Substitutions in a minibinder against a Halomonas pacifica BFN domain-containing protein

The target, a BFN domain-containing protein from Halomonas pacifica, or possibly one domain of it: MPRWGPWCLALCLLLPGSPVAARELAVPPEAMVEVEVVSVGLAGPGVPVVLLREPGTQAVIPIFIGSAEAEAIRRGLFGARPRRPLTHELLGDVLVGLEVRLERVYVDAIVDGVFLGMLELRVGKDDPTPLRIDSRASDAIALGLQTGASIHVSPQVLETALPPSAPVEEPTPGIRL

The 67-residue starting binder: DEKFKFFINLEKIEDGSYIFLVIVLDEDNNELYAKEVERDSIDIDEEDFYRISDKVEEDYKEYKANQ

Here is the predicted structure of the unmutated complex.
């Protein structure tokens, strides 16, 4: 069976224990734009959306997300820590326990309509190279808010910003429902 | 006959109550109106969403009629 021997060996040599899950940032960090999270809410029944804003232009970027991630983002926005750590709080606690700093998070790409995220971690104080971990955009945003990391978007993501609108007038005082 | 969109977000938490901001939008996402709604629950299910948005739409129409 001479056809099979070389092909099997070549396939084994192509997988020398490399980390096959690693993804690179879509653009260099220098091309990213820092944004703030201005709100998270419902754009319809069961339709959670996080709104990011570029401070310099006031451009607003809507990202449709899942309900659990929306709740985690909301807790980060309001500094609301549950009595027992939920998954995002637990992850932040693991980073603290390992003395690993989440320096930045990115929403760096849109692929097939899906916003991608990236976590940028500093493992050691003297380590010059950050560790980057692929993430959902929503999880990156939630963890960034909960840990105090800055949030950055790529130019591609920034291009999804809504047209500027007039500032919202002062809300009418409330109705109890 | 007019079609509105709604965005509902938690604005603040006061004295055990949840203050939601309800934004009324046109089809082009221009903000037309905003109303604070106080609730005892942070959760908004589908029925809650429609009840809140219907009431705020009613308030918006009254507001606009008095301009």
């Amino acid at each position: 069976m001479p056809r099979w021997g070389p092909w099997c060996l070549a396939l084994c040599l192509l997988l020398p224990g490399s980390p096959v899950a690693a993804r690179e940032l879509a653009v260099p960090p220098e091309a990213m734009v820092e944004v703030e999270v201005v709100s998270v809410g419902l754009a319809g029944p069961g339709v959670p959306v996080v709104l990011l804003r570029e401070p310099g232009t006031q451009a607003v970027i809507p990202i449709f997300i899942g309900s659990a991630e929306a709740e985690a983002i909301r807790r980060g926005l309001f500094g609301a820590r549950p009595r027992r750590p939920l998954t995002h709080e637990l992850l932040g606690d693991v980073l603290v326990g390992l003395e690993v700093r989440l320096e930045r998070v990115y929403v760096d790409a849109i692929v097939d309509g899906v916003f991608l995220g990236m976590l940028e971690l500093r493992v050691g104080k003297d380590d010059p190279t950050p560790l980057r971990i692929d993430s959902r955009a929503s999880d990156a945003i939630a963890l960034g808010l909960q840990t105090g990391a800055s949030i950055h978007v790529s130019p591609q993501v920034l291009e999804t910003a809504l047209p500027p609108s007039a500032p919202v007038e002062e809300p009418t005082p409330g109705i109890r429902l | 006959d007019e079609k509105f969109k709604f965005f509902i977000n938690l604005e603040k938490i006061e004295d055990g109550s949840y203050i939601f901001l309800v934004i009324v939008l046109d089809e082009d996402n221009n903000e037309l109106y905003a109303k604070e709604v106080e609730r005892d629950s942070i959760d908004i299910d589908e029925e809650d969403f429609y009840r809140i948005s219907d009431k705020v739409e009613e308030d918006y129409k009254e507001y606009k009629a008095n301009q």

The site had two parts. The binder's first strand paired with the target strand around Leu42, with further contacts at target Leu51, the Pro45 loop and the helix carrying Arg74 and Phe78. The binder's third strand ran along the target's C-terminal tail, from Pro171 to Leu177. Every structure and binding outcome here was computed, and nothing was measured. Each step modified the template, meaning the best design up to that point.

1. When it came to Phe6→Arg and Leu10→Tyr, predicted binding got far worse. Phe6 had only grazed the target, but Leu10 had rested against target Arg74 and Phe78, where a larger, polar ring may fit poorly. The variant had no reliable docking position, so that remained a guess.

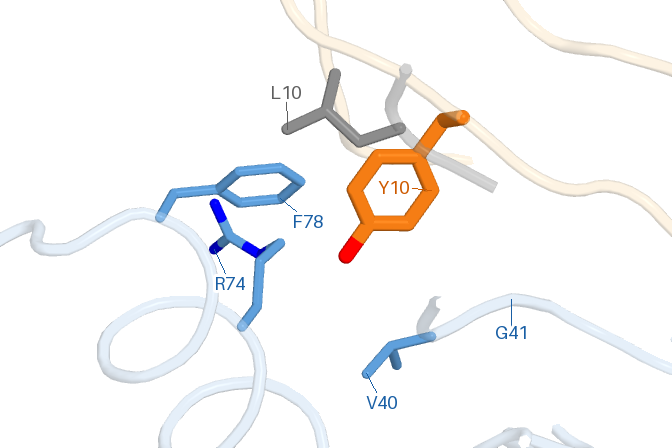
Leu10→Tyr near target Arg74 and Phe78, with the old side chain gray, the new one orange and target residues blue. Each close-up shows one of several predicted models, with close polar atoms joined by dashes; only those that persist from model to model count as bonds in the text.

2. The binder with Leu10→Pro, Glu38→Asp and Asp40→Asn was predicted to be far weaker than the template. No convincing complex emerged. Proline lacks the backbone NH used in strand pairing, and the other substitutions shortened or neutralized two acids that had formed salt bridges with target Arg176. Any of these could have mattered.

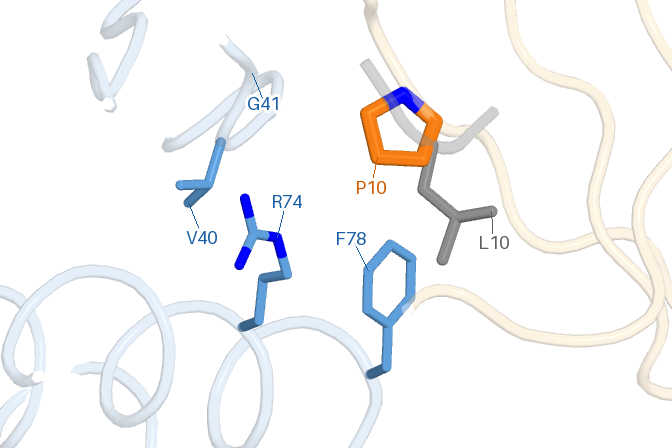
Leu10→Pro beside target Val40, Gly41, Arg74 and Phe78.

3. Here was the call for Phe6→Met and Glu36→Val: predicted binding was sharply down. Glu36 had lain against target Pro171 and made backbone hydrogen bonds to Thr172 and Ile175. Valine could in principle keep those bonds, and Phe6 was peripheral, so the old contacts did not explain why the model failed to place this variant.

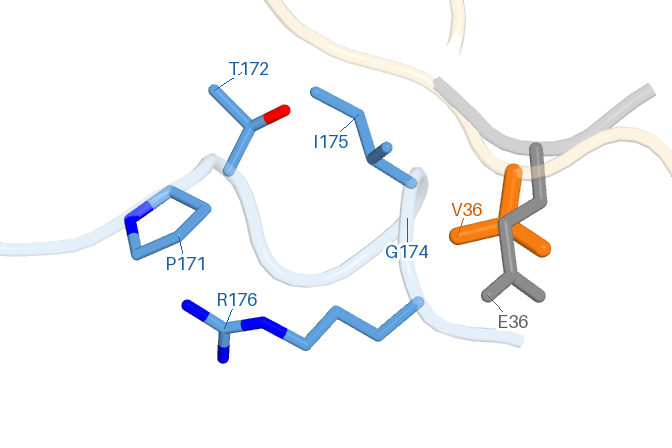
Glu36→Val alongside target Pro171, Thr172 and Ile175.

4. With Glu31→Phe, Lys35→Ser and Asp40→Trp, modelled binding deteriorated greatly, leaving no dependable pose. All three positions had touched the target's tail: Glu31 at Val168, Lys35 at Thr172 and Ile175, and Asp40 at Arg176. Serine offers little packing surface and tryptophan cannot form a salt bridge, so a loosened hold on the tail was plausible.

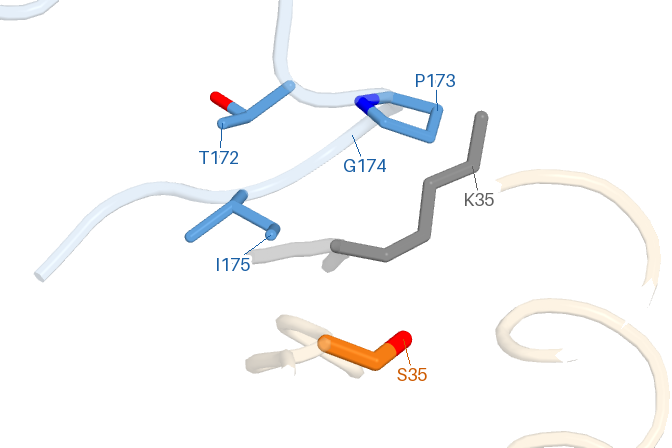
Lys35→Ser near target Thr172 and Ile175.

5. As for Phe7→Ile and Ala34→Ile, predicted binding got much worse. The Phe7 ring had covered target Gly41, Leu42, Ala43 and Leu51, whereas the smaller isoleucine reached only Ala43. Ile34 still touched target Pro171 but lost the backbone bond to Thr172. New hydrogen bonds from binder Asn9 to target Ser39 and Gly41 apparently did not compensate.

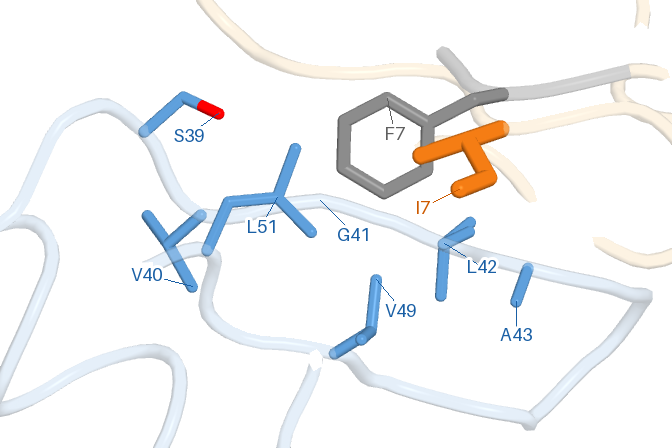
Phe7→Ile over target Gly41, Leu42, Ala43 and Leu51.

6. The binder carrying Arg39→Thr and Glu46→Leu was a much weaker predicted hit. Leu46 touched target Pro45 as glutamate had, while Thr39 gave up a marginal contact with target Leu177. The binder also shifted, and its Leu21, Ala34 and Lys35 lost contacts with target Pro171 and Thr172, which may have mattered more than either local change.

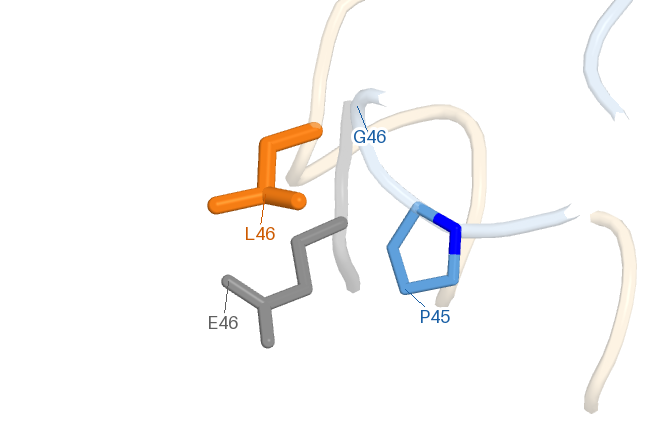
Glu46→Leu next to target Pro45 and Gly46.

7. The call for Phe7→Tyr and Ile52→Met was that predicted binding fell steeply. Tyrosine kept broad ring packing and added hydrogen bonds to target Ser39 and the Gly41 backbone. However, Met52 lost isoleucine's contact with target Leu177, and binder Lys55 and Ala34 slipped off Leu177 and Pro171. The cost could have come from the tail or from burying a hydroxyl.

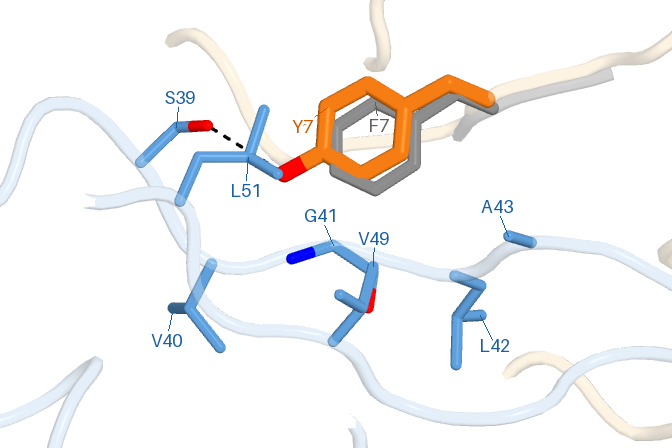
Phe7→Tyr among target Ser39, Gly41, Leu42, Val49 and Leu51.

8. With Glu46→Asp and Tyr50→Asn, predicted binding improved over the template. Asp46 stayed against target Pro45 and gained a hydrogen bond to the Gly46 backbone, while Asn50 surrendered most of tyrosine's packing on Pro45. The shorter acid may have been better placed to meet the loop's backbone, although neither substitution was tested alone. Both were carried into the new template.

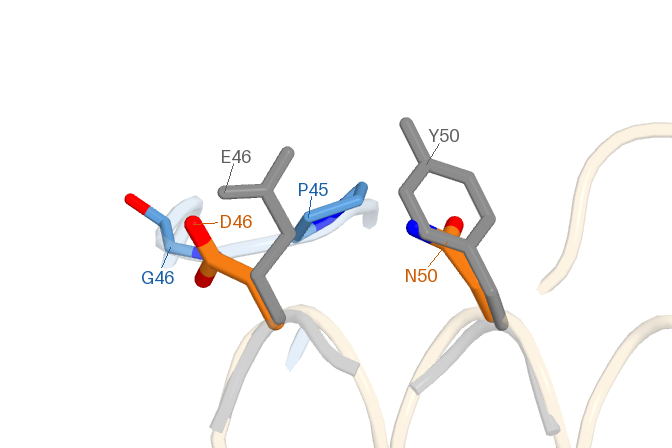
Glu46→Asp and Tyr50→Asn at target Pro45 and Gly46.

9. Turning to Arg39→Leu and Tyr63→Trp, predicted binding got worse. In the new template Arg39 had hydrogen-bonded to the backbone of target Leu177, which a leucine side chain cannot do, and binder Lys55 also lost its Leu177 contact. Trp63 packed against target Thr172, where tyrosine had merely brushed Glu169, but the added surface brought no net benefit.

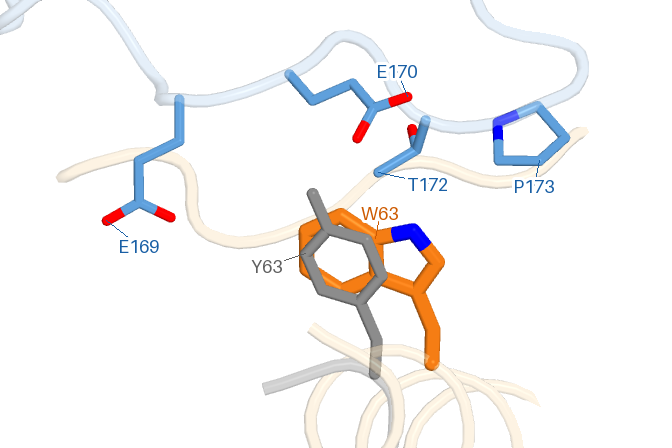
Tyr63→Trp near target Glu169 and Thr172.

10. The binder with Ile23→Leu and Lys55→Ala was computed to be far weaker and could not be docked with confidence. Alanine removed the long side chain that had lain against target Ile175 and Leu177. Ile23 had no consistent target contact, so any effect there was presumably through the binder's own fold.

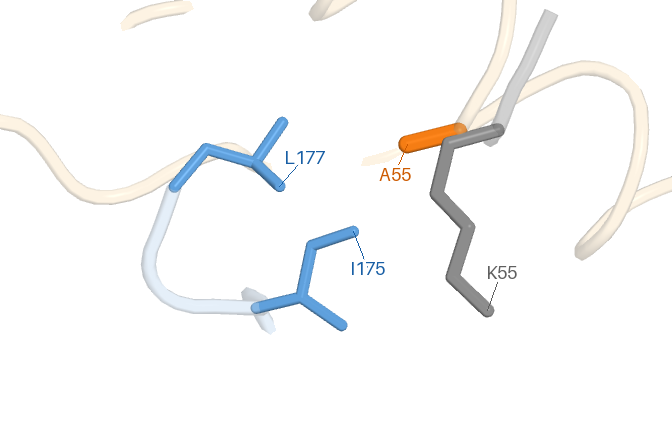
Lys55→Ala opposite target Ile175 and Leu177.

11. For Phe7→Met and Glu36→Asp, the prediction was that binding was far down. The flexible methionine retained only target Ala43 and Leu51. Asp36 kept the backbone bond to target Ile175 but not to Thr172, and binder Leu21 and Ala34 came away from the tail. Fresh contacts from binder Leu10 to target Val40 and from Ile13 to Phe78 seemingly could not offset this.

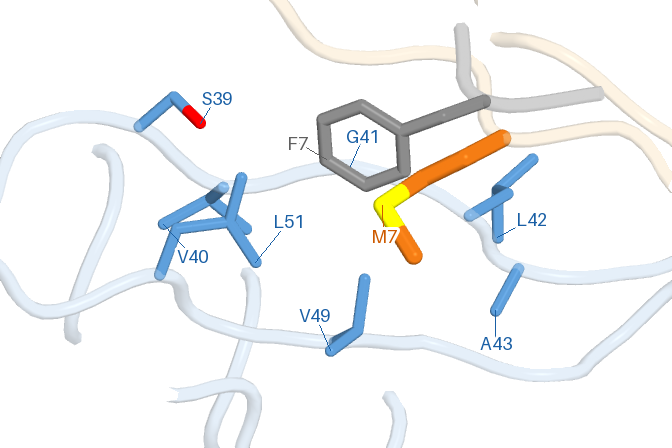
Phe7→Met near target Gly41, Leu42, Ala43 and Leu51.

12. With Glu31→Ile and Arg39→Thr, modelled binding deteriorated badly. Ile31 touched target Val168 just as glutamate had, so extra hydrophobicity bought no new partner. Thr39 lost the hydrogen bond to target Leu177, while binder Tyr33 and Ala34 lost contacts with Thr172 and Pro171. As in step 6, threonine here coincided with a looser tail.

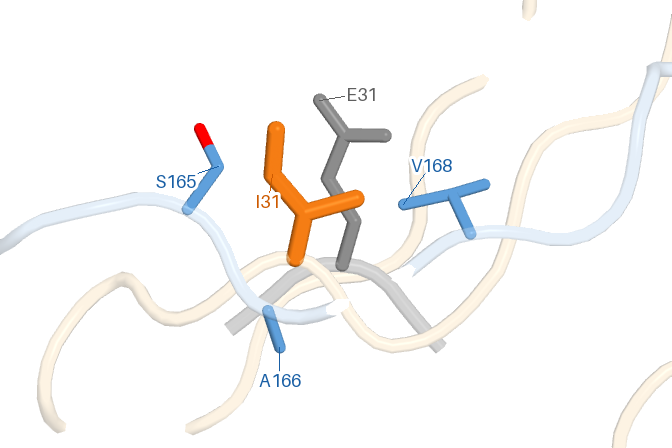
Glu31→Ile beside target Ser165, Ala166 and Val168.

13. When it came to Leu10→Met, Tyr33→Pro and Phe49→Pro, predicted binding got far worse, with no credible complex. Tyr33 had hydrogen-bonded to target Thr172, and Phe49 had covered the target from Leu42 to Pro45. Prolines removed both side chains and probably disturbed a binder strand and helix, so little could be learned about Met10.

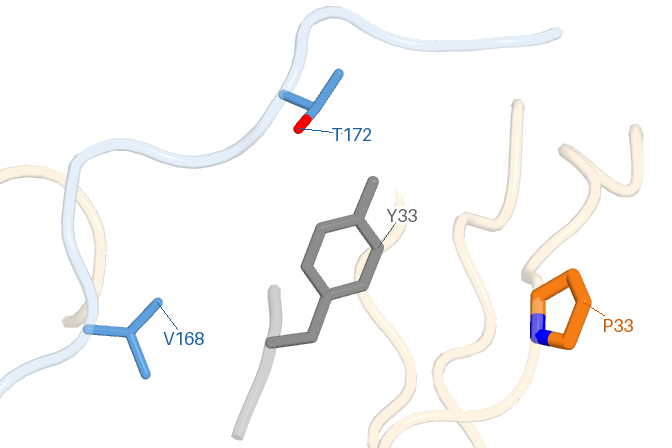
Tyr33→Pro near target Val168 and Thr172, with the variant laid onto the template's pose.

14. The binder with Lys35→Glu, Asp40→Leu and Arg51→Asn was a far weaker predicted hit, lacking any trustworthy pose. Lys35 had packed on target Thr172 and Ile175 and hydrogen-bonded to the Pro173 backbone. Glutamate reversed its charge near the target's acidic Glu169 and Glu170, and Leu40 ruled out the salt bridge to target Arg176. Both were plausible costs, while Arg51 had hardly reached the target.

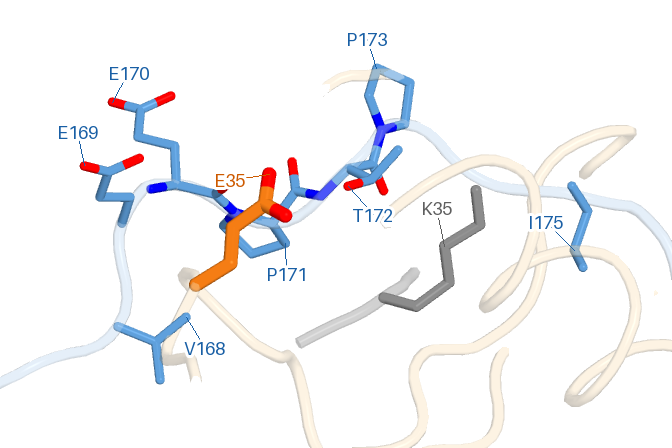
Lys35→Glu along target Val168 to Pro173 and Ile175, with the variant superimposed on the template's pose.

15. Here was the call for Ile42→Val and Phe49→Leu: predicted binding was down heavily, and the binder found no convincing placement. Both substitutions kept hydrophobic character but reduced size. Ile42 had touched target Arg74, and Phe49 had spanned target Leu42, Ala43, Gly44 and Pro45. A flat ring probably covers such small residues and exposed backbone better than leucine does.

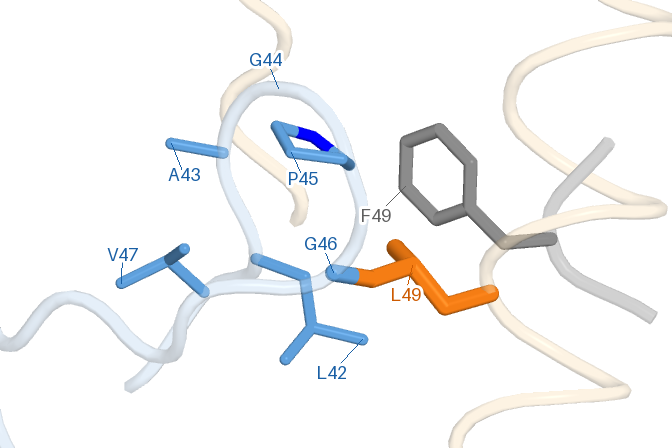
Phe49→Leu facing target Leu42, Ala43, Gly44 and Pro45.

16. With Asn9→Leu, Glu31→Gln and Arg39→Leu, predicted binding improved, and all three entered the template. Asn9 had only skimmed the target strand, whereas Leu9 packed against target Ser39 and Leu51, plausibly extending the hydrophobic patch beside binder Phe7. Gln31 touched target Ser165 instead of Val168, and Leu39 again lost the bond to target Leu177. Binder Leu10 gained a backbone bond to target Val40, Ile13 met Phe78 and Asn29 met Pro163, while Phe7 left Gly41 and Leu42, and Leu21 left Pro171. Arg39→Leu had also appeared in the weaker step 9, so the other substitutions seemed likelier contributors, though none was isolated.

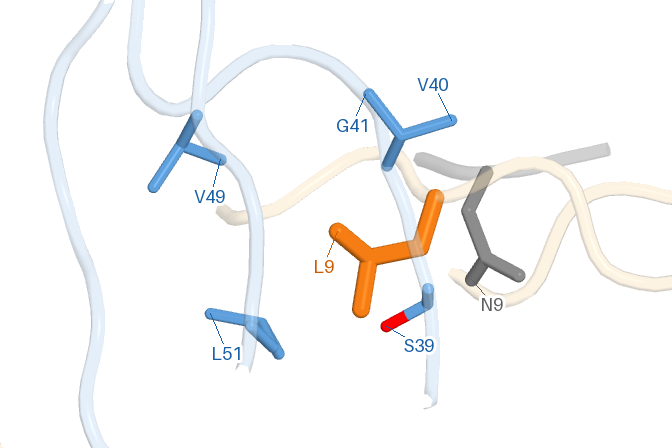
Asn9→Leu near target Ser39, Val40, Gly41 and Leu51.

17. As for Arg51→Thr and Asp59→Trp, predicted binding got much worse. Both positions acquired contacts they had lacked, Thr51 with target Leu177 and Trp59 with Gly174 and Ile175. Meanwhile binder Asp46 lost target Pro45 and Gly46, and Phe49 lost Ala43. Extra packing on the tail appeared to be a poor trade for the grip on that loop.

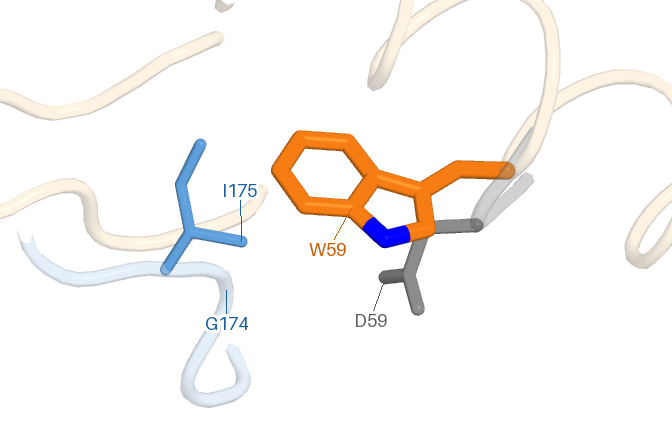
Asp59→Trp beside target Gly174 and Ile175.

18. The binder with Lys35→Leu, Glu36→Asp and Val37→Ile was predicted to be far weaker, and its docking was unreliable. In this template the three positions had almost no target contact, with Glu36 just grazing target Gly174. Lost contacts therefore could not explain the result, though aspartate's poor strand propensity may have unsettled the binder.

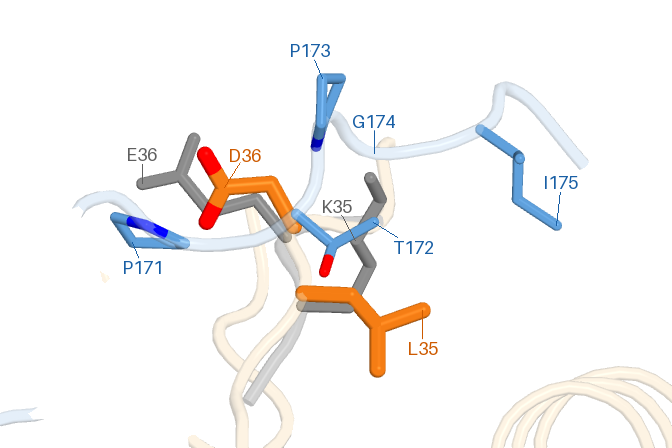
Lys35→Leu and Glu36→Asp near target Pro171 to Ile175.

The best design was the one from step 16, carrying Asn9→Leu, Glu31→Gln, Arg39→Leu, Glu46→Asp and Tyr50→Asn. It was predicted to bind far better than the start, with a confidently modelled interface.

Its sequence: DEKFKFFILLEKIEDGSYIFLVIVLDEDNNQLYAKEVELDSIDIDDEDFNRISDKVEEDYKEYKANQ

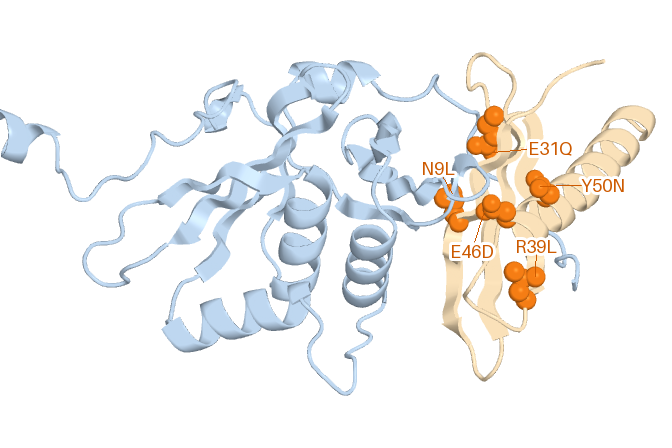
The whole final complex, with the target pale blue, the binder pale orange and the side chains that differ from the start as orange spheres.

Overall, the predictions favored a binder strand paired with the target's, through backbone bonds from binder Ile8 to target Leu42 and from Leu10 to Val40. Hydrophobic side chains lined it: Phe7 on target Ala43 and Leu51, Leu9 on Ser39 and Leu51, Leu10 on Arg74 and Phe78, and Ile13 on Phe78. Binder Ile42 and Ile44 added packing on target Arg74 and Leu42. At the target's Pro45 loop, the favored arrangement was an aromatic ring at binder position 49 and a short hydrogen-bond acceptor at 46. Polar binder residues 29 to 31 rested on target Leu162, Pro163 and Ser165, while the early pairing with the far end of the tail had faded.

The predictions disfavored variants that replaced Phe7, Leu10 or Phe49, put proline into strands or helices, or gained tail contacts at the expense of the Pro45 loop. Since substitutions always came in groups, these preferences were inferences rather than proven effects of single residues.